# A nanobody against a SnoaL-like domain from Sorangium cellulosum

The starting design was a 113-residue nanobody that lay across helices, strands and loops of its target, a SnoaL-like domain-containing protein from Sorangium cellulosum. All structures and binding outcomes here were computed, and none came from an experiment. Residues are numbered sequentially along each chain, not by an antibody scheme.

Target sequence: MDVKEPHQMNAIFADAFNAGDLDRIMALYEPGAVLAPAPGQRAAGAPAIREAIGALLALRGRMASKNNYCMQAGDIALLQGEWRLSFVGPDGEEVTETARSAEVVRRQPDGTWRYVLDHPAGDDTPR

Starting design: DVQLVESGGGLVQPGGSLRLSCAASESTGLFPVMAWYRQGPGEQRELVAVILPVGSEFYADSVKGRFTISRDNAKNMVYLLMSNLRPEDTAVYYCNRNPNGPWGQGTQVTVSS

Here is the predicted structure of the unmutated complex.
Amino acid sequence: MDVKEPHQMNAIFADAFNAGDLDRIMALYEPGAVLAPAPGQRAAGAPAIREAIGALLALRGRMASKNNYCMQAGDIALLQGEWRLSFVGPDGEEVTETARSAEVVRRQPDGTWRYVLDHPAGDDTPR
Amino acid sequence: DVQLVESGGGLVQPGGSLRLSCAASESTGLFPVMAWYRQGPGEQRELVAVILPVGSEFYADSVKGRFTISRDNAKNMVYLLMSNLRPEDTAVYYCNRNPNGPWGQGTQVTVSS
């Protein structure tokens, strides 16, 4: 599904994640996008992002995500998401991780939006 | 594919400690998930610890309170600190970021008097 409004990006990401659809997830990123998959780490460009997302998908978990705000200036928007990832942990019970994300998204020539910067732990303070 | 190399295993007495290390061959993209598995003789590989993107850690019941997973992103390393080791912890230990991808050779931990 093409994203026509920037505030929809994080919910559409979660839908694609829950479908296990790596190709659809990758279509949400610009080819030169940067994902911060863990504090202090950078996955730059599609091959690195694909590997990082693939590792998350291998958990076989479910994501819930909502967008808290969208500040748009022209073809650029700053987003904050709030997400919850649930999966079956090592002891066989459901466990969760939650965080607030920060994302920069850009309108494409065809009017759709894609991630430029994706920081899932957006309010994290690096050690 | 990124190569993961496990090290730090050895022979240790019951009650002892070891720190296992997992090194990735590429400096780009420590992965959002890293896990330790172990495989005892004749057993299936079992997940014993996982660390998630924001740093949440989860453990198998058999190792809770004795094992600690940690990540050093500056050194591109993941660790498993094992304490109060028991004979039933004897296994080959593997780190892995994606169980559908390639596995390393692992590192042997033997707990015996």

The binder's CDR2 ran along a target strand, hydrogen bonding to Glu97 and covering the target's Trp83, Phe87 and Val95. CDR1 rested against the target's Pro37 and Gln41 and the helix carrying Leu56 and Leu59, which CDR3 also reached. The framework met the target's Pro90 and Asp91. Each trial altered the working design, the best one found up to that point.

## CDR2 along the target strand

Trial 1 made the change L52F, and binding was predicted to be far poorer. The binder's Leu52 had nestled among the target's Leu59, Phe87 and Glu97. With phenylalanine, no reliable pose emerged, perhaps because the rigid ring needed more room.

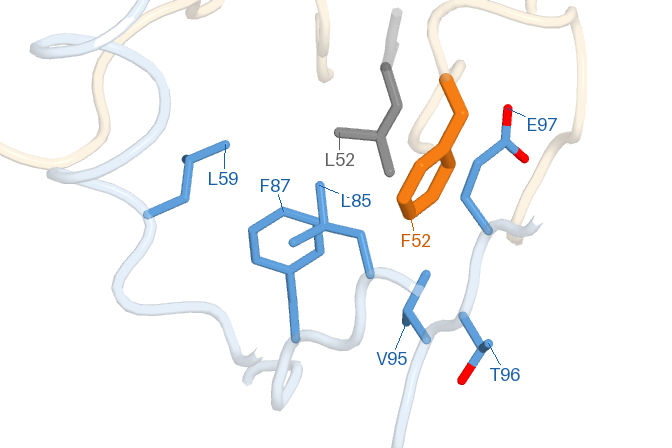
L52F near the target's Leu59, Phe87 and Glu97, with the old side chain gray, the new one orange and target residues blue. Throughout, dashed lines are the polar contacts of just the one model drawn; some don't hold up in repeat predictions, and the text doesn't count them.

When trial 2 introduced P53L, the prediction was tighter binding. The binder's Pro53 had touched the target's Leu56, whereas leucine reached Pro37, Trp83 and Pro120 and formed a backbone hydrogen bond to Glu97, while the binder's Gly55 lost its own. Leucine offers a longer nonpolar side chain and the backbone NH that proline lacks, and either could have helped. P53L entered the working design.

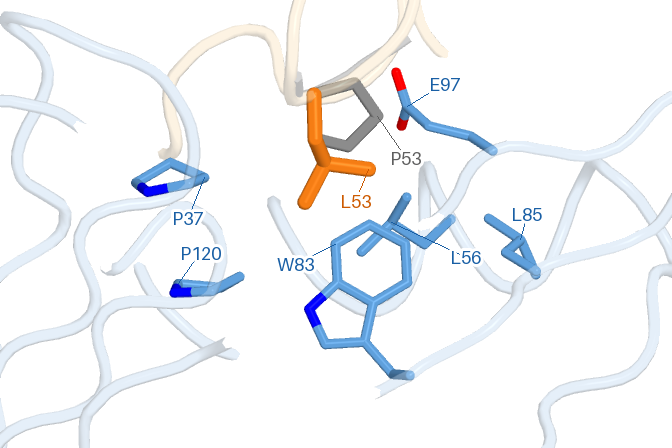
P53L among the target's Pro37, Leu56, Trp83, Glu97 and Pro120.

Introduced in trial 3, S56A gave a predicted affinity that was severely compromised. The binder's Ser56 had bonded to the target's Glu97 through both backbone and side chain. Alanine lacks the hydroxyl, which may have mattered in this background, but there was no dependable pose to inspect.

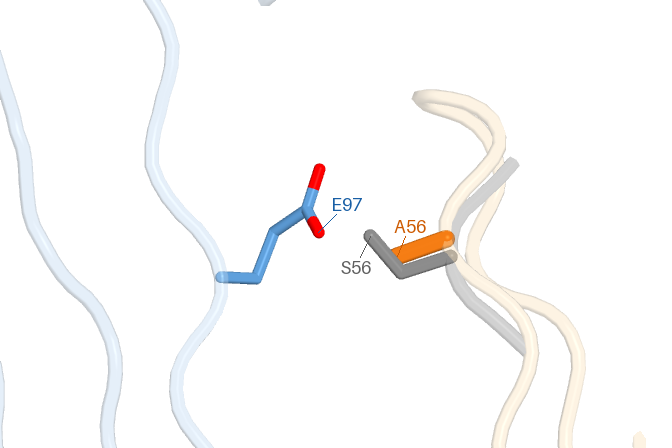
S56A beside the target's Glu97.

## CDR1 and the patch around Trp83

With L30N, in trial 4, binding was likely to be poorer. The binder's Leu30 in CDR1 had spread over the target's Pro37, Gln41, Arg42 and Ala43, and asparagine kept only Ala43. The polar amide probably covered this loop less well.

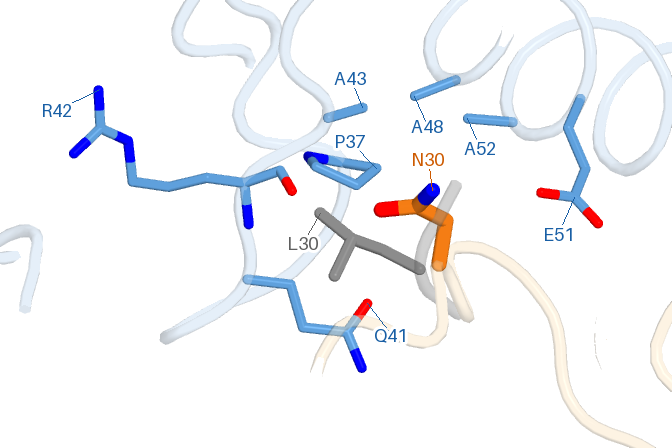
L30N near the target's Pro37, Gln41, Arg42 and Ala43.

Trial 5 introduced L53R, and the model pointed to much looser binding. The binder's Leu53 had lain against the target's Pro37, Trp83 and Pro120, while the arginine variant could not be placed with confidence. A long, charged side chain presumably suited that nonpolar patch badly.

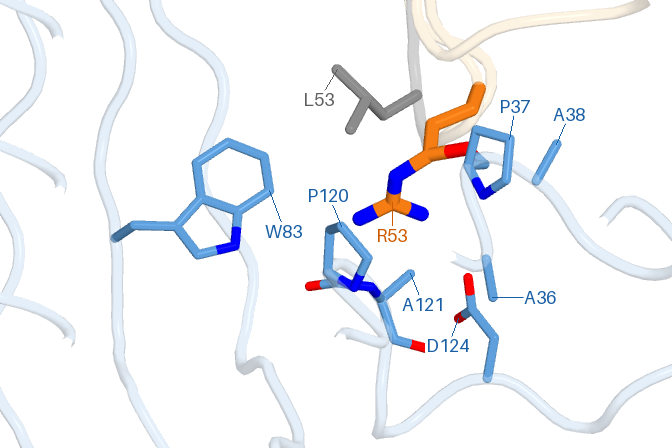
L53R near the target's Pro37, Trp83 and Pro120.

In trial 6, G29S left the computed affinity greatly reduced. The binder's Gly29 had only grazed the target's Ala48 and Glu51, and serine made no lasting contact. Yet backbone hydrogen bonds vanished elsewhere, from the binder's Phe31 to the target's Gln41 and from its Leu53 to the target's Glu97. CDR1 may have needed a backbone shape that glycine adopts most easily.

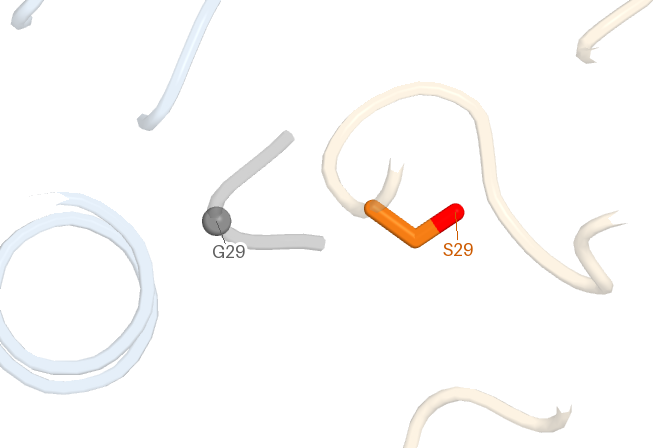
G29S with the old binder laid onto the new pose, and no target residue near enough to draw.

## The Asp91 loop and CDR3

When trial 7 made S56A and F58N together, binding was predicted to be better. The binder's Ala56 kept the backbone bond to the target's Glu97. In CDR2, Phe58 had covered the target's Phe87, Pro90 and Val95. Asparagine gave up Phe87 but hydrogen bonded to the backbone and side chain of the target's Asp91, and the pose shifted. Since S56A alone had fared badly, F58N made the difference on that background, plausibly through these bonds. Whether alanine itself helped was unresolved, and both changes were carried forward.

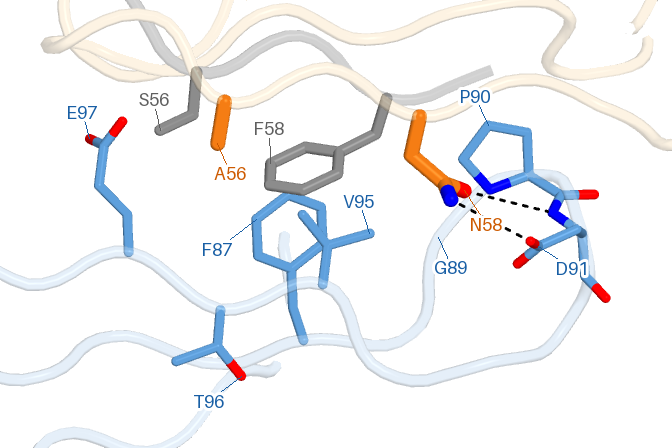
F58N and S56A near the target's Pro90, Asp91, Val95 and Glu97.

Introducing N98S in trial 8 led to far looser predicted binding. The binder's Asn98 in CDR3 had leaned on the target's Ala55, while the shorter serine merely brushed Ala58. The binder's Thr28 and Phe31 lost contacts too, so the asparagine may have helped seat the whole nanobody against the helix.

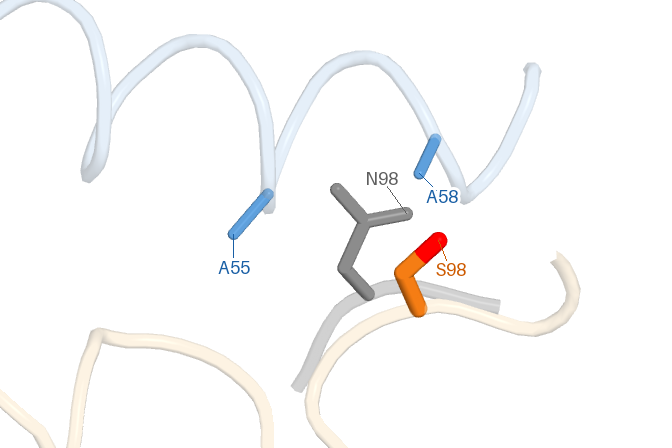
N98S beside the target's Ala55 and Ala58.

Introduced together in trial 9, T28V and N58K compromised the modelled affinity. The binder's Thr28 had rested on the target's Arg42 and Ala43, and valine held neither. The binder's Lys58 formed a salt bridge with the target's Asp91 but lost asparagine's hold on Pro90 and Val95. The pose shifted, and neither change could be blamed alone.

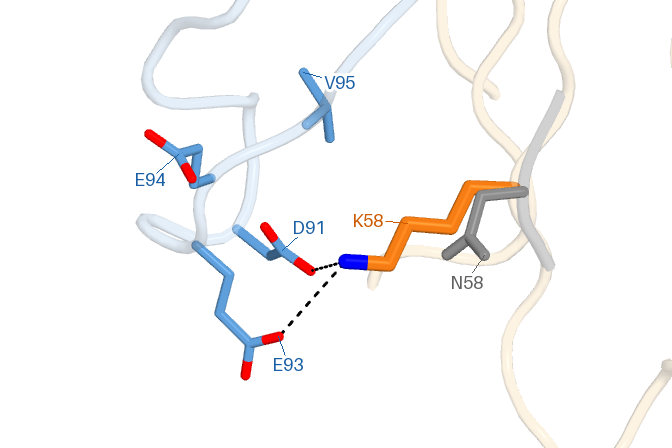
N58K near the target's Asp91 and Val95, with the old binder laid onto the new pose.

## The helix face and Phe87

With P32L, in trial 10, binding was likely to be comparable. The binder's Pro32 had touched the target's Ala55 and Leu56, and leucine touched Pro37, Ala52 and Leu56. The binder's Leu30 gained contacts as its Thr28 lost them, which suggested an even trade within CDR1. The working design kept proline.

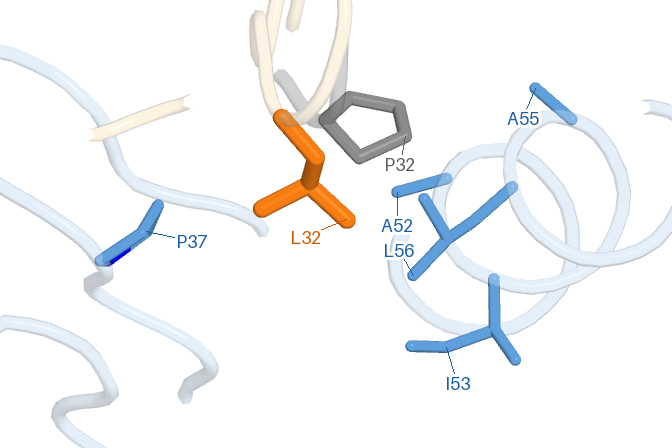
P32L among the target's Pro37, Ala52, Ala55 and Leu56.

Trial 11 introduced L52D, and much looser binding was predicted. The binder's Leu52 had been lying against the target's Phe87, Val95 and Glu97, and aspartate yielded no trustworthy pose. A carboxylate there would probably be shielded from water and repelled by Glu97.

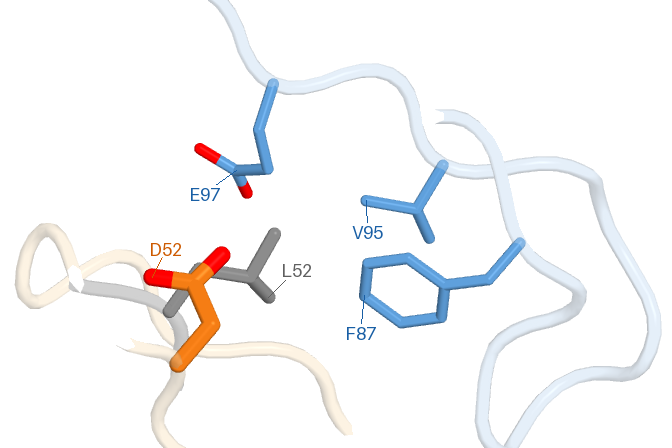
L52D near the target's Phe87, Val95 and Glu97.

In trial 12, P32V with L52G gave a computed affinity that was roughly conserved. The binder's Val32 kept the target's Leu56 but not Ala55, and its Gly52 left Phe87 and Val95, scarcely reaching Glu97. New contacts from the binder's Leu30 may have compensated. In this pairing, at least, position 52 tolerated having no side chain. Neither change was kept.

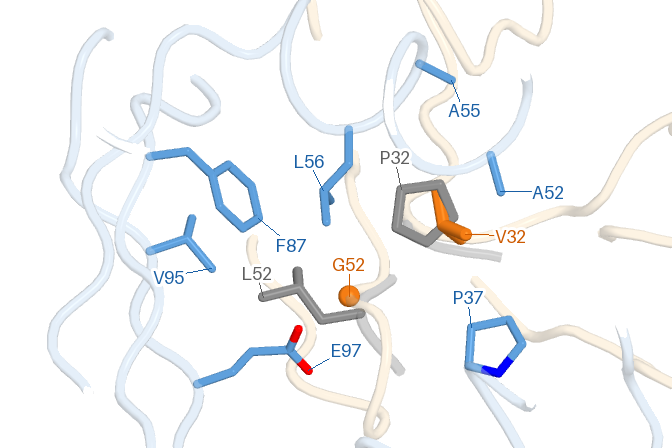
P32V and L52G near the target's Ala55, Leu56, Phe87, Val95 and Glu97.

When trial 13 made V33L and L52F, binding was expected to be far poorer. The binder's Val33 had touched the target's Leu59 and Phe87, and leucine kept only Leu59. The binder's Phe52 met the same target residues as Leu52 had. Such modest differences did not explain so large a drop, though two bigger side chains may have crowded the space around Phe87.

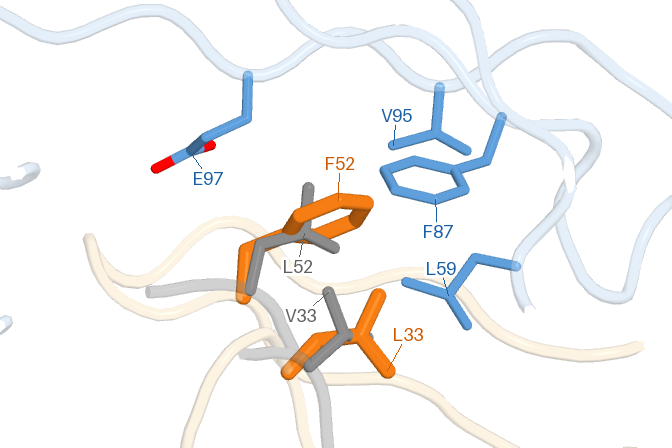
L52F and V33L near the target's Leu59, Phe87, Val95 and Glu97.

## The Gln41 loop and the wider interface

Introducing T28N in trial 14 brought tighter predicted binding. The binder's Thr28 had touched the target's Arg42 and Ala43, whereas asparagine lay against Gln41 and Arg42 and hydrogen bonded to the Arg42 backbone. The binder's Gly29 and Leu30 also gained backbone bonds to the target's Gln41. The amide seemed to anchor CDR1 along this loop, outweighing contacts lost by the binder's Phe31 and Arg97. T28N joined the working design.

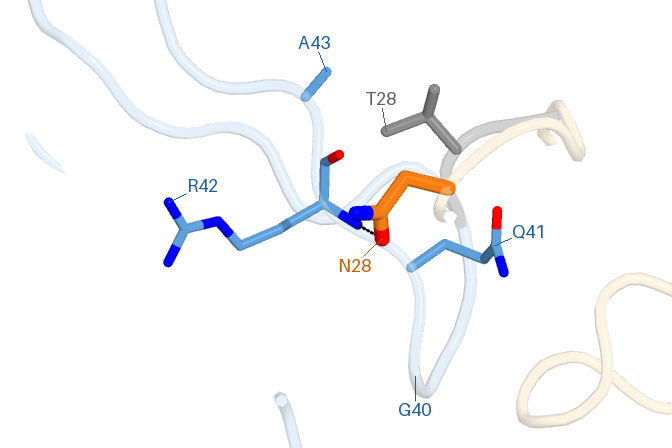
T28N beside the target's Gln41, Arg42 and Ala43.

Introduced alone in trial 15, V33L lowered the predicted affinity. Leucine touched the target's Leu59 and Phe87, as valine had. However, the binder's Asn28 lost its bond to the target's Arg42, the binder's Ser27 bonded there instead, and its Phe31 left the target's Glu51 and Ala55. The extra bulk may have nudged CDR1 out of place.

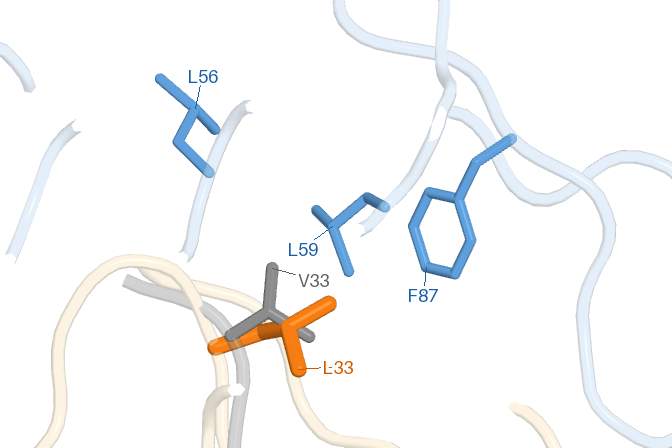
V33L near the target's Leu56, Leu59 and Phe87.

With G29P and L53W, in trial 16, binding was likely to be much poorer. Lacking an NH, the binder's Pro29 lost glycine's backbone bond to the target's Gln41, and the neighboring Asn28 let go of the target's Arg42. The binder's Trp53 still covered the target's Trp83 and Pro120, but it and Gly55 lost their backbone bonds to the target's Glu97. Both loops were disturbed, so the cost could not be apportioned.

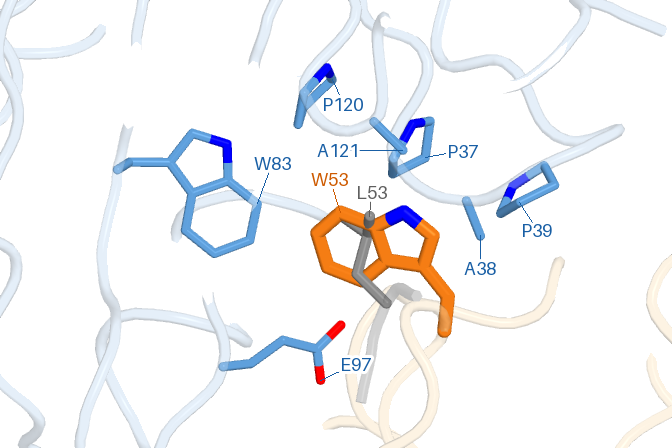
L53W near the target's Pro37, Trp83, Glu97 and Pro120.

Trial 17 introduced N28T and N58D, and the prediction was looser binding. Back at threonine, the binder's position 28 lost its bond to the target's Arg42 backbone. The binder's Asp58 stayed on the target's Pro90 and Val95 but traded a hydrogen bond to Asp91 for a like charge close by. Undoing T28N probably cost something, and repulsion may have added to it.

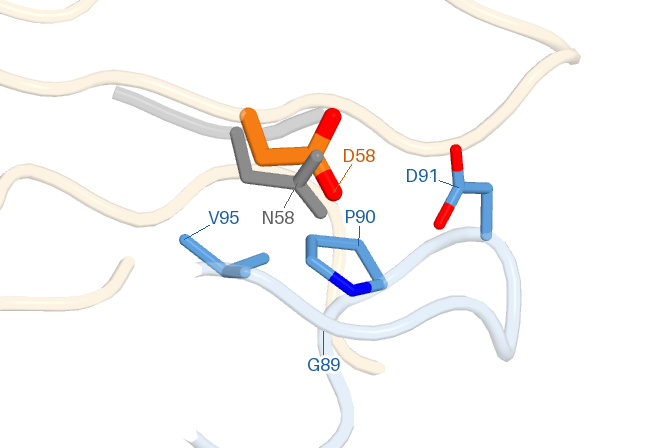
N58D near the target's Pro90, Asp91 and Val95.

## The resulting interface

The best design was the one from trial 14, carrying T28N, P53L, S56A and F58N. It was predicted to bind far better than the start, with a confidently modelled interface.

Final design: DVQLVESGGGLVQPGGSLRLSCAASESNGLFPVMAWYRQGPGEQRELVAVILLVGAENYADSVKGRFTISRDNAKNMVYLLMSNLRPEDTAVYYCNRNPNGPWGQGTQVTVSS

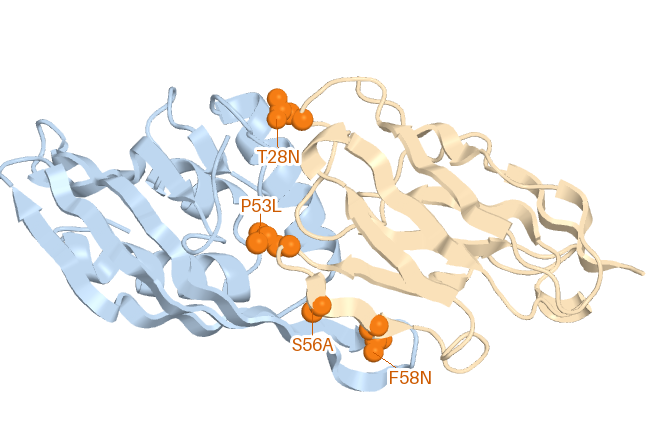
The whole final complex, with the target pale blue, the binder pale orange and the side chains that differ from the start as orange spheres.

The predictions favored a binder whose CDR2 backbone, at positions 53 to 56, hydrogen bonded to the target's Glu97. At binder position 53 they favored a medium nonpolar side chain, leucine, against the target's Pro37, Trp83 and Pro120. Asparagine was preferred at binder position 58, alongside Ala56, bonding to the target's Asp91 while covering Pro90 and Val95.

Along the target's Gln41 and Arg42, the preferred binder residues were Asn28 for hydrogen bonding, Gly29 for backbone freedom and Leu30 for nonpolar cover. The binder's Val33 and Leu52 suited the surface around the target's Phe87, and its Asn98 suited the helix, while position 32 accepted other nonpolar residues.

The predictions argued against added bulk at binder positions 33 and 52, aspartate at 52, arginine at 53, serine at 29 or 98, and alanine at 56 while 58 remained phenylalanine. Charge at 58, proline at 29 and tryptophan at 53 also looked unpromising, although each was tried only with another change.